Designing a minibinder against a SnoaL-like protein from Nocardiopsis

The binder covers a helical stretch of the target, a SnoaL-like domain-containing protein from Nocardiopsis, together with neighboring strands and loops. This surface runs from a hydrophobic patch, across small helix residues, to a cluster of arginines. All structures here are modeled, so every effect on binding is a prediction rather than a measurement.

Target sequence: MLDRDELQDFLDAYGRELVSGDLDRVAARYTYPVCVVGEEATLALSAPGELKATLGRTARRYQERGVTDLALELRGVEELTDHLVWVDVRRAARASDGKEILVEGRRYLLRVADSSCMICVVVPTGPA

Starting binder, 92 residues: KKPINNMNNEELKKEVDESLAKLKSMLKEAEKEGDKKQAALVKRSLEFFKKLFNFFPAKDYESEKELLQFKLEALRFLIEDAEKAKEEAKKQ

Folding the sequences together gives this model.
């Protein structure tokens, strides 16, 4: 079972990989299929290429806007079972001077085992 | 290949059209070879491309250039995925 510090470590690693454009490592943090659930539609991703196609827009925007850091702050944890955990996350894309360029909310459903976790569901929850 | 960031709108439109045609040709090739697993994968990739742009509609982009860049990058990842799957199947 992952504690709060281990969940935060997972989010920190995800943020570093996304900002650096290491989309292969980012895609490896998801279980497939994975669902992205918006207010009006669901996008089901069945393979790493589909995830990378989805995330490439974000990674490109970060690089073009001078984002050097993505802080994923754990705001809440809800344990549904021993292996299924909802996390509420504040995502802050920051420039090198620390200015927050874009702030977004996300909920992630994580499947956890021992000291590992995989993203199964993504819910955008805030202004983008 | 020229980096996506260095392309103008006409170059991006051409590359999107050619990349989409390449993915469609990969489907036809898989069907001719009787490779049902590859054909299903490529068919799903084509359908996913359409669903992706329904999920992120035109209003979500700051410019036509941004939309075209996103389309091209998405197609390149989908083609890469299909190529890797075919190459991996040959090794098994």
């Amino acid at each position: 079972m992952l504690d709060r510090d281990e969940l935060q470590d997972f989010l920190d690693a995800y943020g570093r990989e996304l900002v650096s454009g290491d989309l292969d490592r980012v895609a490896a943090r998801y279980t497939y299929p994975v669902c992205v659930v918006g207010e009006e539609a669901t996008l089901a991703l069945s393979a790493p290429g589909e995830l990378k196609a989805t995330l490439g827009r974000t990674a490109r925007r970060y690089q073009e806007r001078g984002v050097t850091d993505l802080a994923l702050e754990l705001r809440g944890v809800e344990e549904l079972t021993d292996h299924l955990v909802w996390v509420d996350v504040r995502r802050a894309a920051r420039a090198s001077d620390g200015k927050e360029i874009l702030v977004e909310g996300r909920r992630y459903l994580l499947r956890v085992a021992d000291s590992s976790c995989m993203i199964c569901v993504v819910v955008p929850t805030g202004p983008a | 290949k020229k980096p996506i960031n260095n392309m103008n709108n006409e170059e991006l439109k051409k590359e999107v059209d050619e990349s989409l045609a390449k993915l469609k040709s990969m489907l036809k090739e898989a069907e001719k070879e009787g490779d049902k697993k590859q054909a299903a994968l490529v068919k799903r990739s084509l359908e996913f491309f359409k669903k992706l742009f329904n999920f992120f509609p035109a209003k979500d982009y700051e410019s036509e250039k941004e939309l075209l860049q996103f389309k091209l990058e998405a197609l390149r990842f989908l083609i890469e995925d299909a190529e890797k799957a075919k190459e991996e199947a040959k090794k098994q």

The binder meets the target mainly through its second and third helices and the loop between them. Each mutant is built on and compared with the baseline, the best design so far, which changes only where stated. Residues belong to the binder unless assigned to the target.

Q: Is tyrosine in place of Lys84 predicted to help or hurt?

A: It hurts badly. Lys84, on the third helix, lies near the target's Lys52. Removing that like-charge pairing might seem useful, yet the model cannot place the mutant reliably. The old contact does not explain the loss.

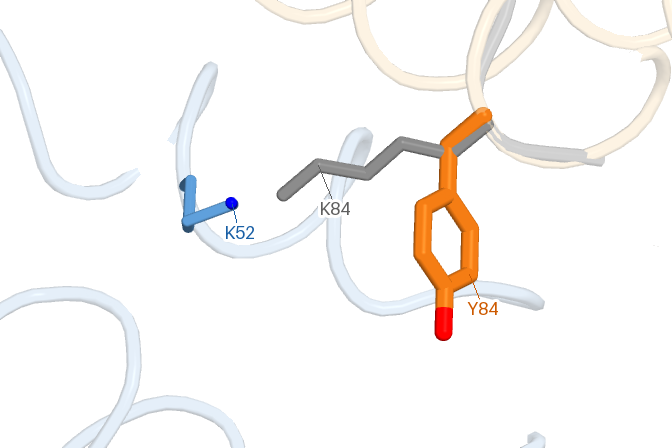
Tyrosine in place of Lys84, laid onto the earlier pose near target Lys52, with the old side chain gray, the new one orange and the target's residues blue. Dashes in these pictures mark polar contacts in a single prediction; the description keeps to bonds found in a majority of the models.

Q: Which way does predicted affinity move with lysine in place of Glu31 and threonine in place of Leu41?

A: Upward, and this mutant becomes the baseline. Position 31 on the first helix and position 41 on the second make no lasting contact with the target before or after. Any benefit is presumably indirect, and neither replacement can be credited alone.

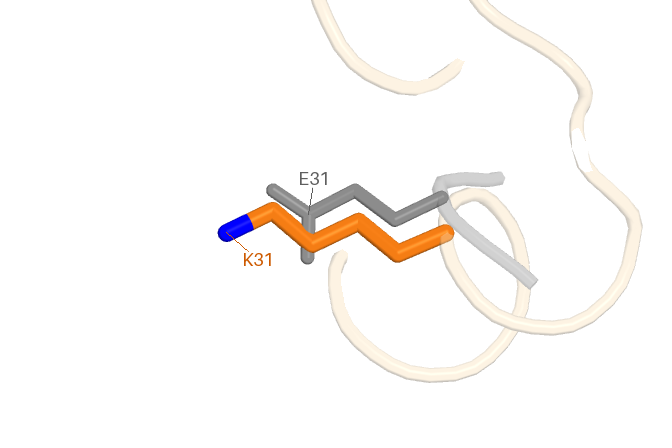
Lysine in place of Glu31, with no target residue close enough to draw.

Q: Could you tell me whether histidine in place of Phe70 is expected to lose or gain affinity?

A: It gains, and His70 joins the baseline. On the third helix, Phe70 rests against the target's Arg57. Histidine keeps that contact and adds a hydrogen bond to the backbone of target Ala53. A compact ring able to hydrogen bond probably suits this spot better than a purely hydrophobic one.

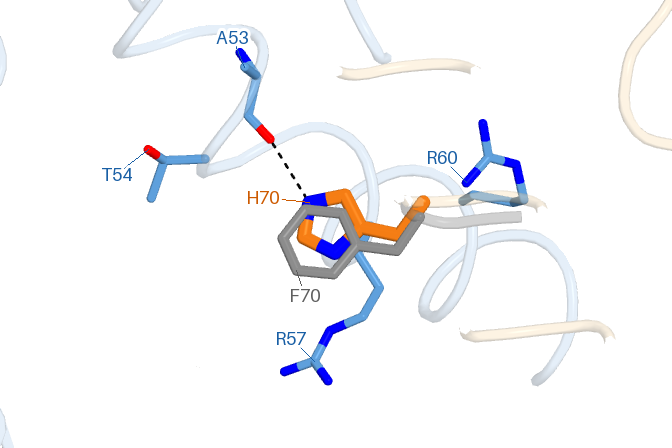
Histidine in place of Phe70, with target Ala53, Thr54, Arg57 and Arg60.

Q: In the model, do arginine in place of Glu66 and glutamate in place of His70 help or hurt?

A: They hurt. Glu66, on the third helix, forms a salt bridge with target Arg61. Arg66 pairs with target Glu64 instead, but brings positive charge close to Arg61. Glu70 gains a salt bridge to target Arg57 while giving up the backbone bond to target Ala53. Either trade could be costly, as could the thinner contacts of Phe55 and Tyr61.

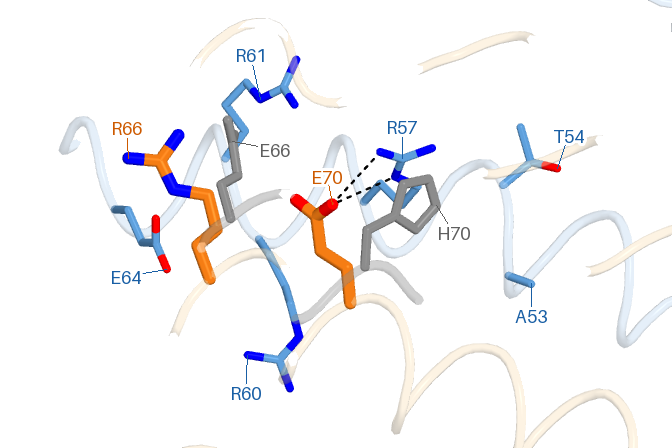
Glutamate in place of His70 and arginine in place of Glu66, with target Ala53, Arg57, Arg61 and Glu64.

Q: Where does computed affinity go with phenylalanine in place of both His70 and Glu73?

A: Steeply downward, with no dependable binding position. Glu73, on the third helix, lies against target Gly56 and forms a salt bridge with target Arg60, which phenylalanine cannot do. An earlier baseline docks with Phe70 and otherwise differs only at 73, so Phe73 is the likely reason docking fails.

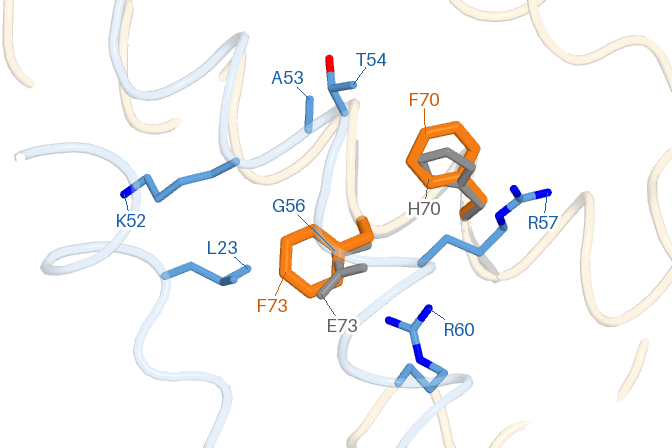
Phenylalanine in place of Glu73 and His70, laid onto the earlier pose beside target Ala53, Gly56, Arg57 and Arg60.

Q: Does a mutant with asparagine in place of Asp35 lose or gain predicted affinity?

A: Neither, to any clear degree, so Asp35 stays. Neither side chain engages the target from this loop, and the charge here seems to matter little.

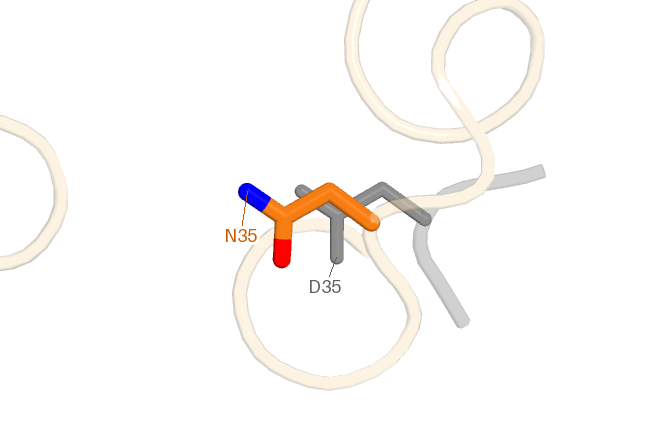
Asparagine in place of Asp35, with no target residue near enough to show.

Q: Are methionine in place of Phe55 and tryptophan in place of Asp81 expected to help or hurt?

A: They hurt greatly, leaving the binder's placement uncertain. Phe55, on the second helix, covers the target's Val36, Gly38, Ala41 and Leu43. Asp81, on the third, sits against target Gly49. Flexible methionine may cover the hydrophobic patch less well, or tryptophan may be too bulky beside the glycine.

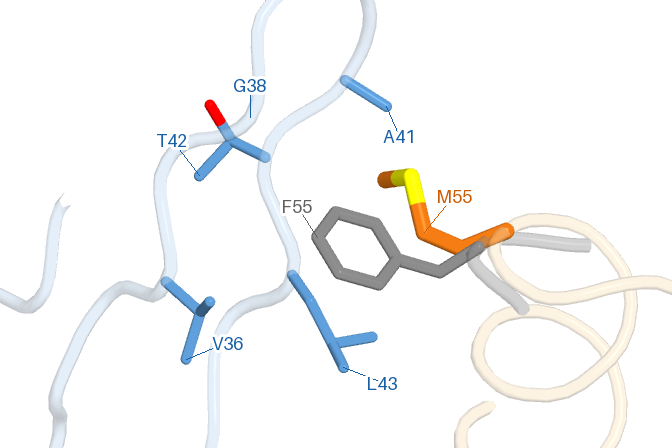
Methionine in place of Phe55, laid onto the earlier pose with target Val36, Gly38, Ala41, Thr42 and Leu43.

Q: Which direction does modeled affinity take with asparagine in place of Lys1, serine in place of Asn54, and glutamate in place of both Asp60 and His70?

A: Far downward. Positions 1 and 54 stay clear of the target. In the loop, Glu60 keeps a backbone hydrogen bond to target Arg57 and adds a salt bridge. Glu70 pairs with target Arg60 and bonds to the backbone of target Arg57 rather than Ala53. Extra salt bridges evidently do not guarantee improvement. Both Glu70 mutants fare poorly, though each carries other replacements.

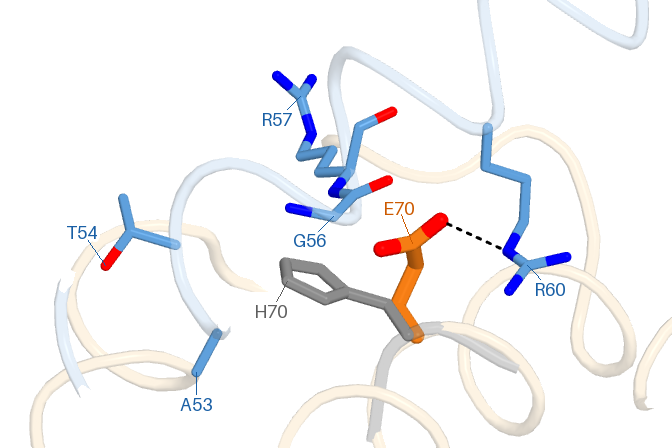
Glutamate in place of His70, with target Ala53, Gly56, Arg57 and Arg60.

Q: Would you expect a loss or gain of affinity with histidine in place of Gln69 and leucine in place of Ala74?

A: A large loss is predicted. On the third helix, His69 touches target Arg60 as glutamine does. Ala74 fits against target Ala53, whereas the larger leucine only grazes it. Leu52, Glu73 and Phe77 also give up contacts, suggesting that leucine may prop the surfaces apart, although His69 could contribute.

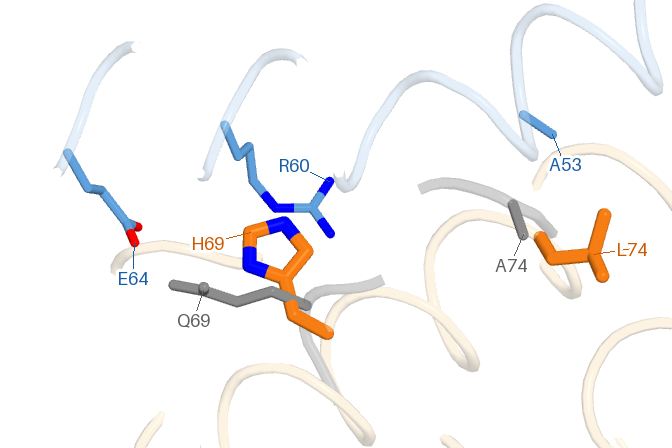
Histidine in place of Gln69 and leucine in place of Ala74, with target Ala53, Arg60 and Glu64.

Q: Do tryptophan in place of His70 and tyrosine in place of Glu73 help or hurt predicted binding?

A: They hurt severely, and no trustworthy complex emerges. His70 and Glu73 anchor the third helix at the target's Ala53 backbone and Arg60. Larger rings may crowd this stretch, and tyrosine lacks the charge to pair with the arginine.

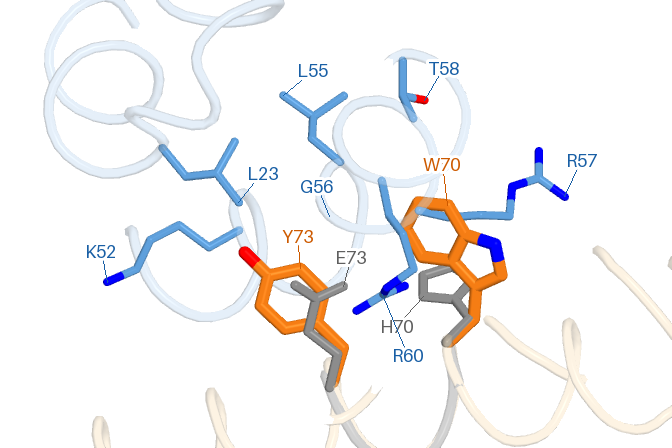
Tyrosine in place of Glu73 and tryptophan in place of His70, laid onto the earlier pose with target Lys52, Gly56, Arg57 and Arg60.

Q: Which way does computed affinity move with tryptophan in place of Phe56, aspartate in place of Glu66, tyrosine in place of Phe77 and serine in place of Asp81?

A: Upward, and all four enter the baseline. Asp66 trades the salt bridge with target Arg61 for bridges to target Arg57 and Arg60. Gln69 and Glu73 also engage that Arg60 more closely. On the third helix, Tyr77 retains phenylalanine's contacts with target Leu23, Lys52 and Ala53, while Ser81 eases away from target Gly49. Loop position 56 makes only glancing contact either way. A better grip on the arginines is a plausible cause, but no replacement is tested alone.

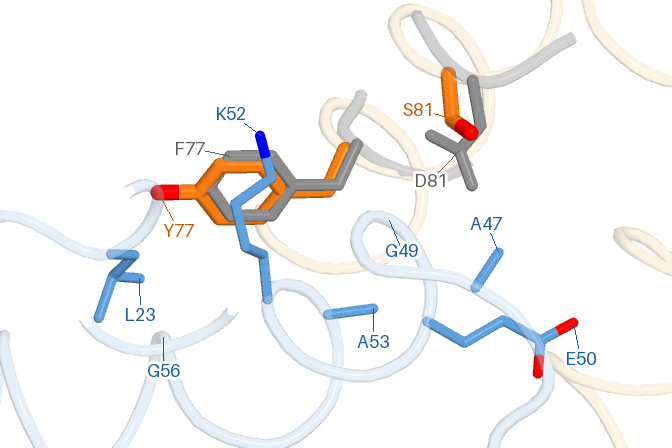
Tyrosine in place of Phe77 and serine in place of Asp81, with target Leu23, Gly49, Lys52 and Ala53.

Q: Is affinity predicted to be lost or gained with tryptophan in place of Phe48, leucine in place of both Tyr61 and Glu73, and isoleucine in place of Leu78?

A: Much is lost, and the model settles on no credible arrangement. In the baseline, Phe48 on the second helix meets target Leu43, Leu45 and Glu50, and Tyr61 in the loop leans on target Arg57. Glu73 pairs with target Arg60, and Leu78 on the third helix touches target Glu50 and Ala53. Removing the acid and reshaping these contacts could each do harm.

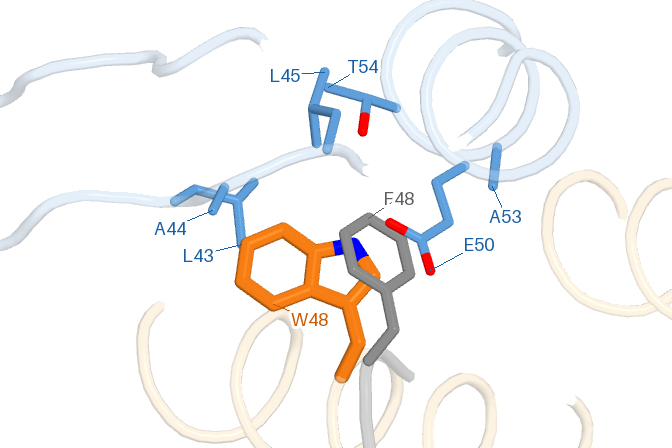
Tryptophan in place of Phe48, laid onto the earlier pose with target Leu43, Leu45 and Glu50.

Q: Does aspartate in place of Leu52 help or hurt in the model?

A: It hurts a great deal. From the second helix, Leu52 nestles against target Ala53 and Thr54. Aspartate swaps this for a hydrogen bond to the threonine, and His70 loses its backbone bond to target Ala53. The new bond probably cannot repay the cost of putting a charge in a hydrophobic contact.

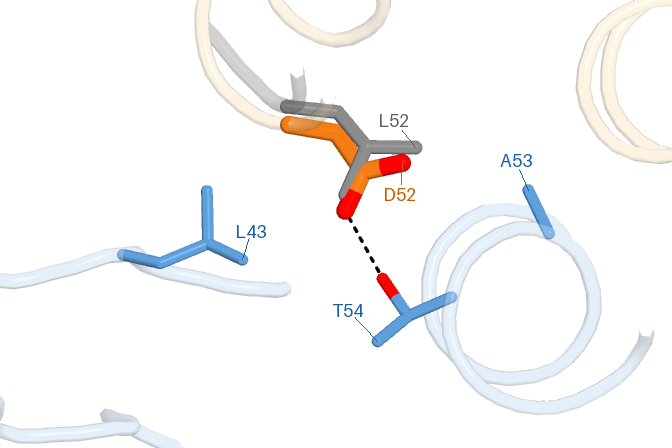
Aspartate in place of Leu52, with target Leu43, Ala53 and Thr54.

Q: Where does predicted affinity head with glutamate in place of both Asp66 and Gln69, phenylalanine in place of Glu73 and valine in place of Tyr77?

A: Sharply downward, and the binder docks differently. Positions 66, 69 and 73 all release target Arg60, and Glu66 merely brushes target Arg57. Phe73 now meets target Val37, Gly38, Ala41 and Pro124, while Val77 lies by target Thr125, away from tyrosine's old site. Together the replacements appear to undo the third helix's anchoring.

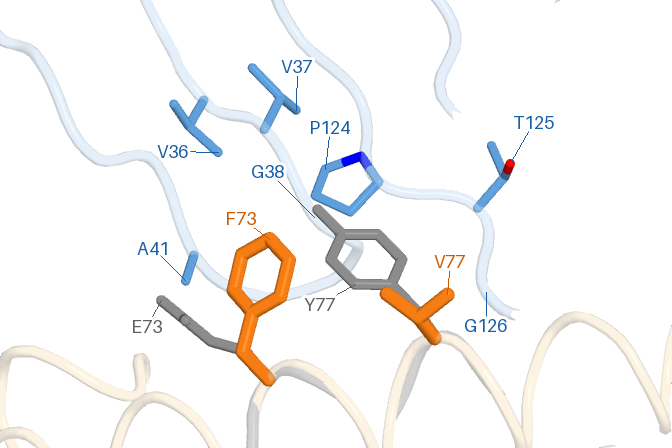
Phenylalanine in place of Glu73 and valine in place of Tyr77, with the old binder laid onto the new pose near target Val37, Gly38, Ala41, Pro124 and Thr125.

Q: Could you say whether tryptophan in place of His70, by itself, loses or gains modeled affinity?

A: It loses. Tryptophan preserves the hydrogen bond to the target's Ala53 backbone and the contact with target Arg57, but Arg44, Phe55 and Tyr61 shed contacts elsewhere. Its bulk may nudge the binder out of its best fit, so the bond alone seems insufficient.

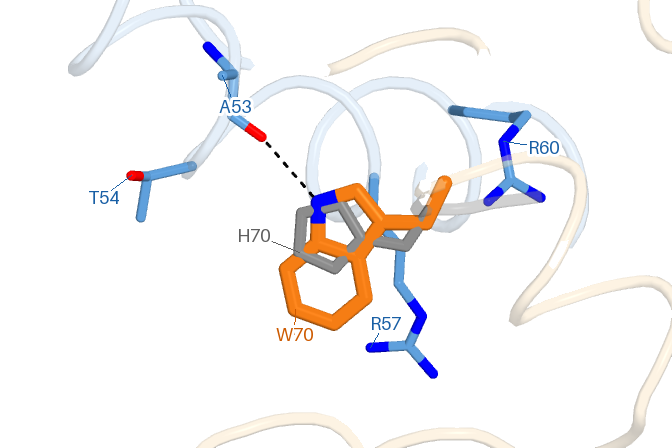
Tryptophan in place of His70, with target Ala53, Thr54, Arg57 and Arg60.

Q: Are aspartate in place of Glu73 and threonine in place of Ala74 predicted to help or hurt?

A: They hurt heavily. The shorter Asp73 keeps the salt bridge to target Arg60 but loses the hydrogen bond to the backbone of target Arg57. Thr74 scarcely reaches target Ala53, and Arg44 lets go of target Ser46 and Glu50. Reach at 73, small size at 74, or both may matter.

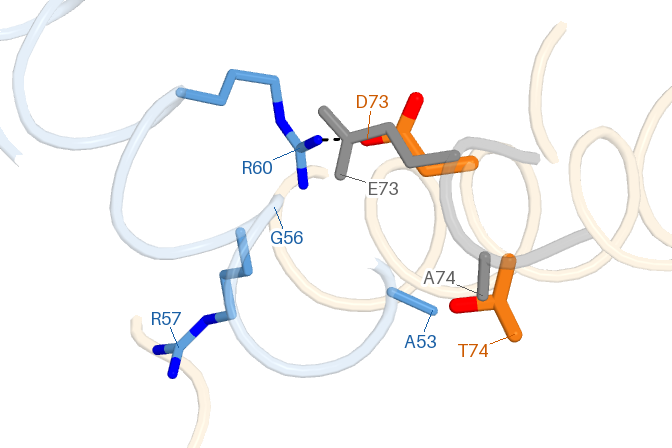
Aspartate in place of Glu73 and threonine in place of Ala74, with target Ala53, Gly56, Arg57 and Arg60.

Q: Which way does expected affinity move with leucine in place of Arg44, valine in place of Tyr61, glutamine in place of Glu62 and serine in place of Glu73?

A: Far downward, with no convincing bound position. Arg44, on the second helix, pairs with target Glu50. Glu62, in the loop, pairs with target Arg61 and Arg65, and Glu73 with target Arg60. The new residues cannot form those salt bridges, and valine removes the ring beside target Arg57, so the damage may be cumulative.

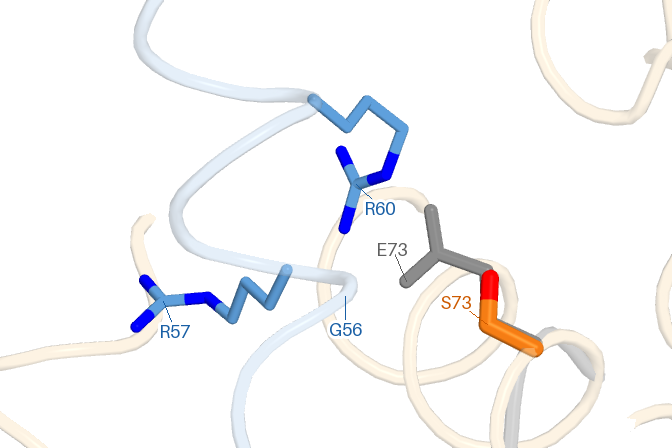
Serine in place of Glu73, laid onto the earlier pose with target Gly56, Arg57 and Arg60.

Q: Do glutamine in place of Glu73 and glutamate in place of Leu78 bring a predicted loss or gain?

A: A large loss. Gln73 still hydrogen bonds to target Arg60 and the backbone of target Arg57, but the salt bridge is gone. Glu78 only skims target Glu50 and Ala53, where leucine fits closely, and Ala74 also parts from that alanine. Neutralizing one acid and placing another near the target's glutamate could both be unfavorable.

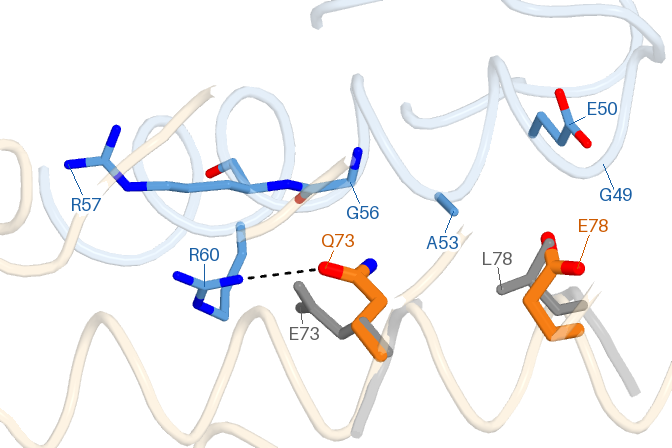
Glutamine in place of Glu73 and glutamate in place of Leu78, with target Glu50, Ala53, Arg57 and Arg60.

The best design overall carries Lys31, Thr41, Trp56, Asp66, His70, Tyr77 and Ser81. It is predicted to bind far better than the starting binder, through a confidently modeled interface.

Final binder: KKPINNMNNEELKKEVDESLAKLKSMLKEAKKEGDKKQAATVKRSLEFFKKLFNFWPAKDYESEKDLLQHKLEALRYLIESAEKAKEEAKKQ

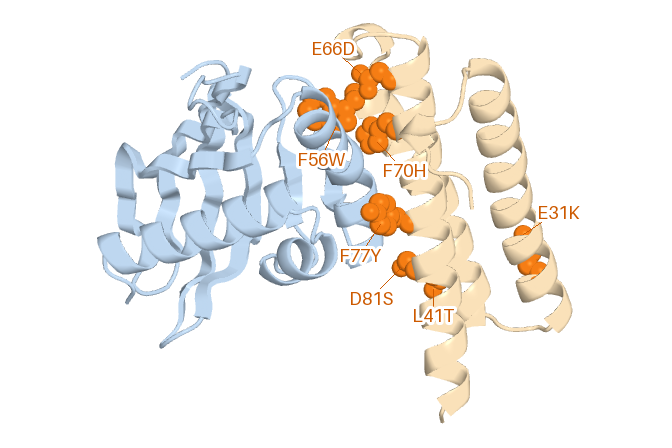
The whole final complex, with the target pale blue, the binder pale orange and side chains that differ from the start as orange spheres.

Against this target, the predictions favor hydrophobic side chains over the strands and adjoining helix: Phe48 and Phe55 around target Leu43, and Leu52, Tyr77 and Leu78 around target Ala53, with a small alanine at 74. They favor histidine at 70, compact and able to bond to the target's backbone. Facing the arginines, the best design has acids at 62, 66 and 73, supported by Tyr61 and Gln69, while Arg44 answers target Glu50.

The predictions argue against aspartate at 52, tryptophan at 70 and tyrosine at 84, each tested alone. They also discourage replacing Glu73 or enlarging Ala74, though that evidence comes from combined replacements. A new salt bridge or hydrogen bond appears worth having only when the surrounding fit survives.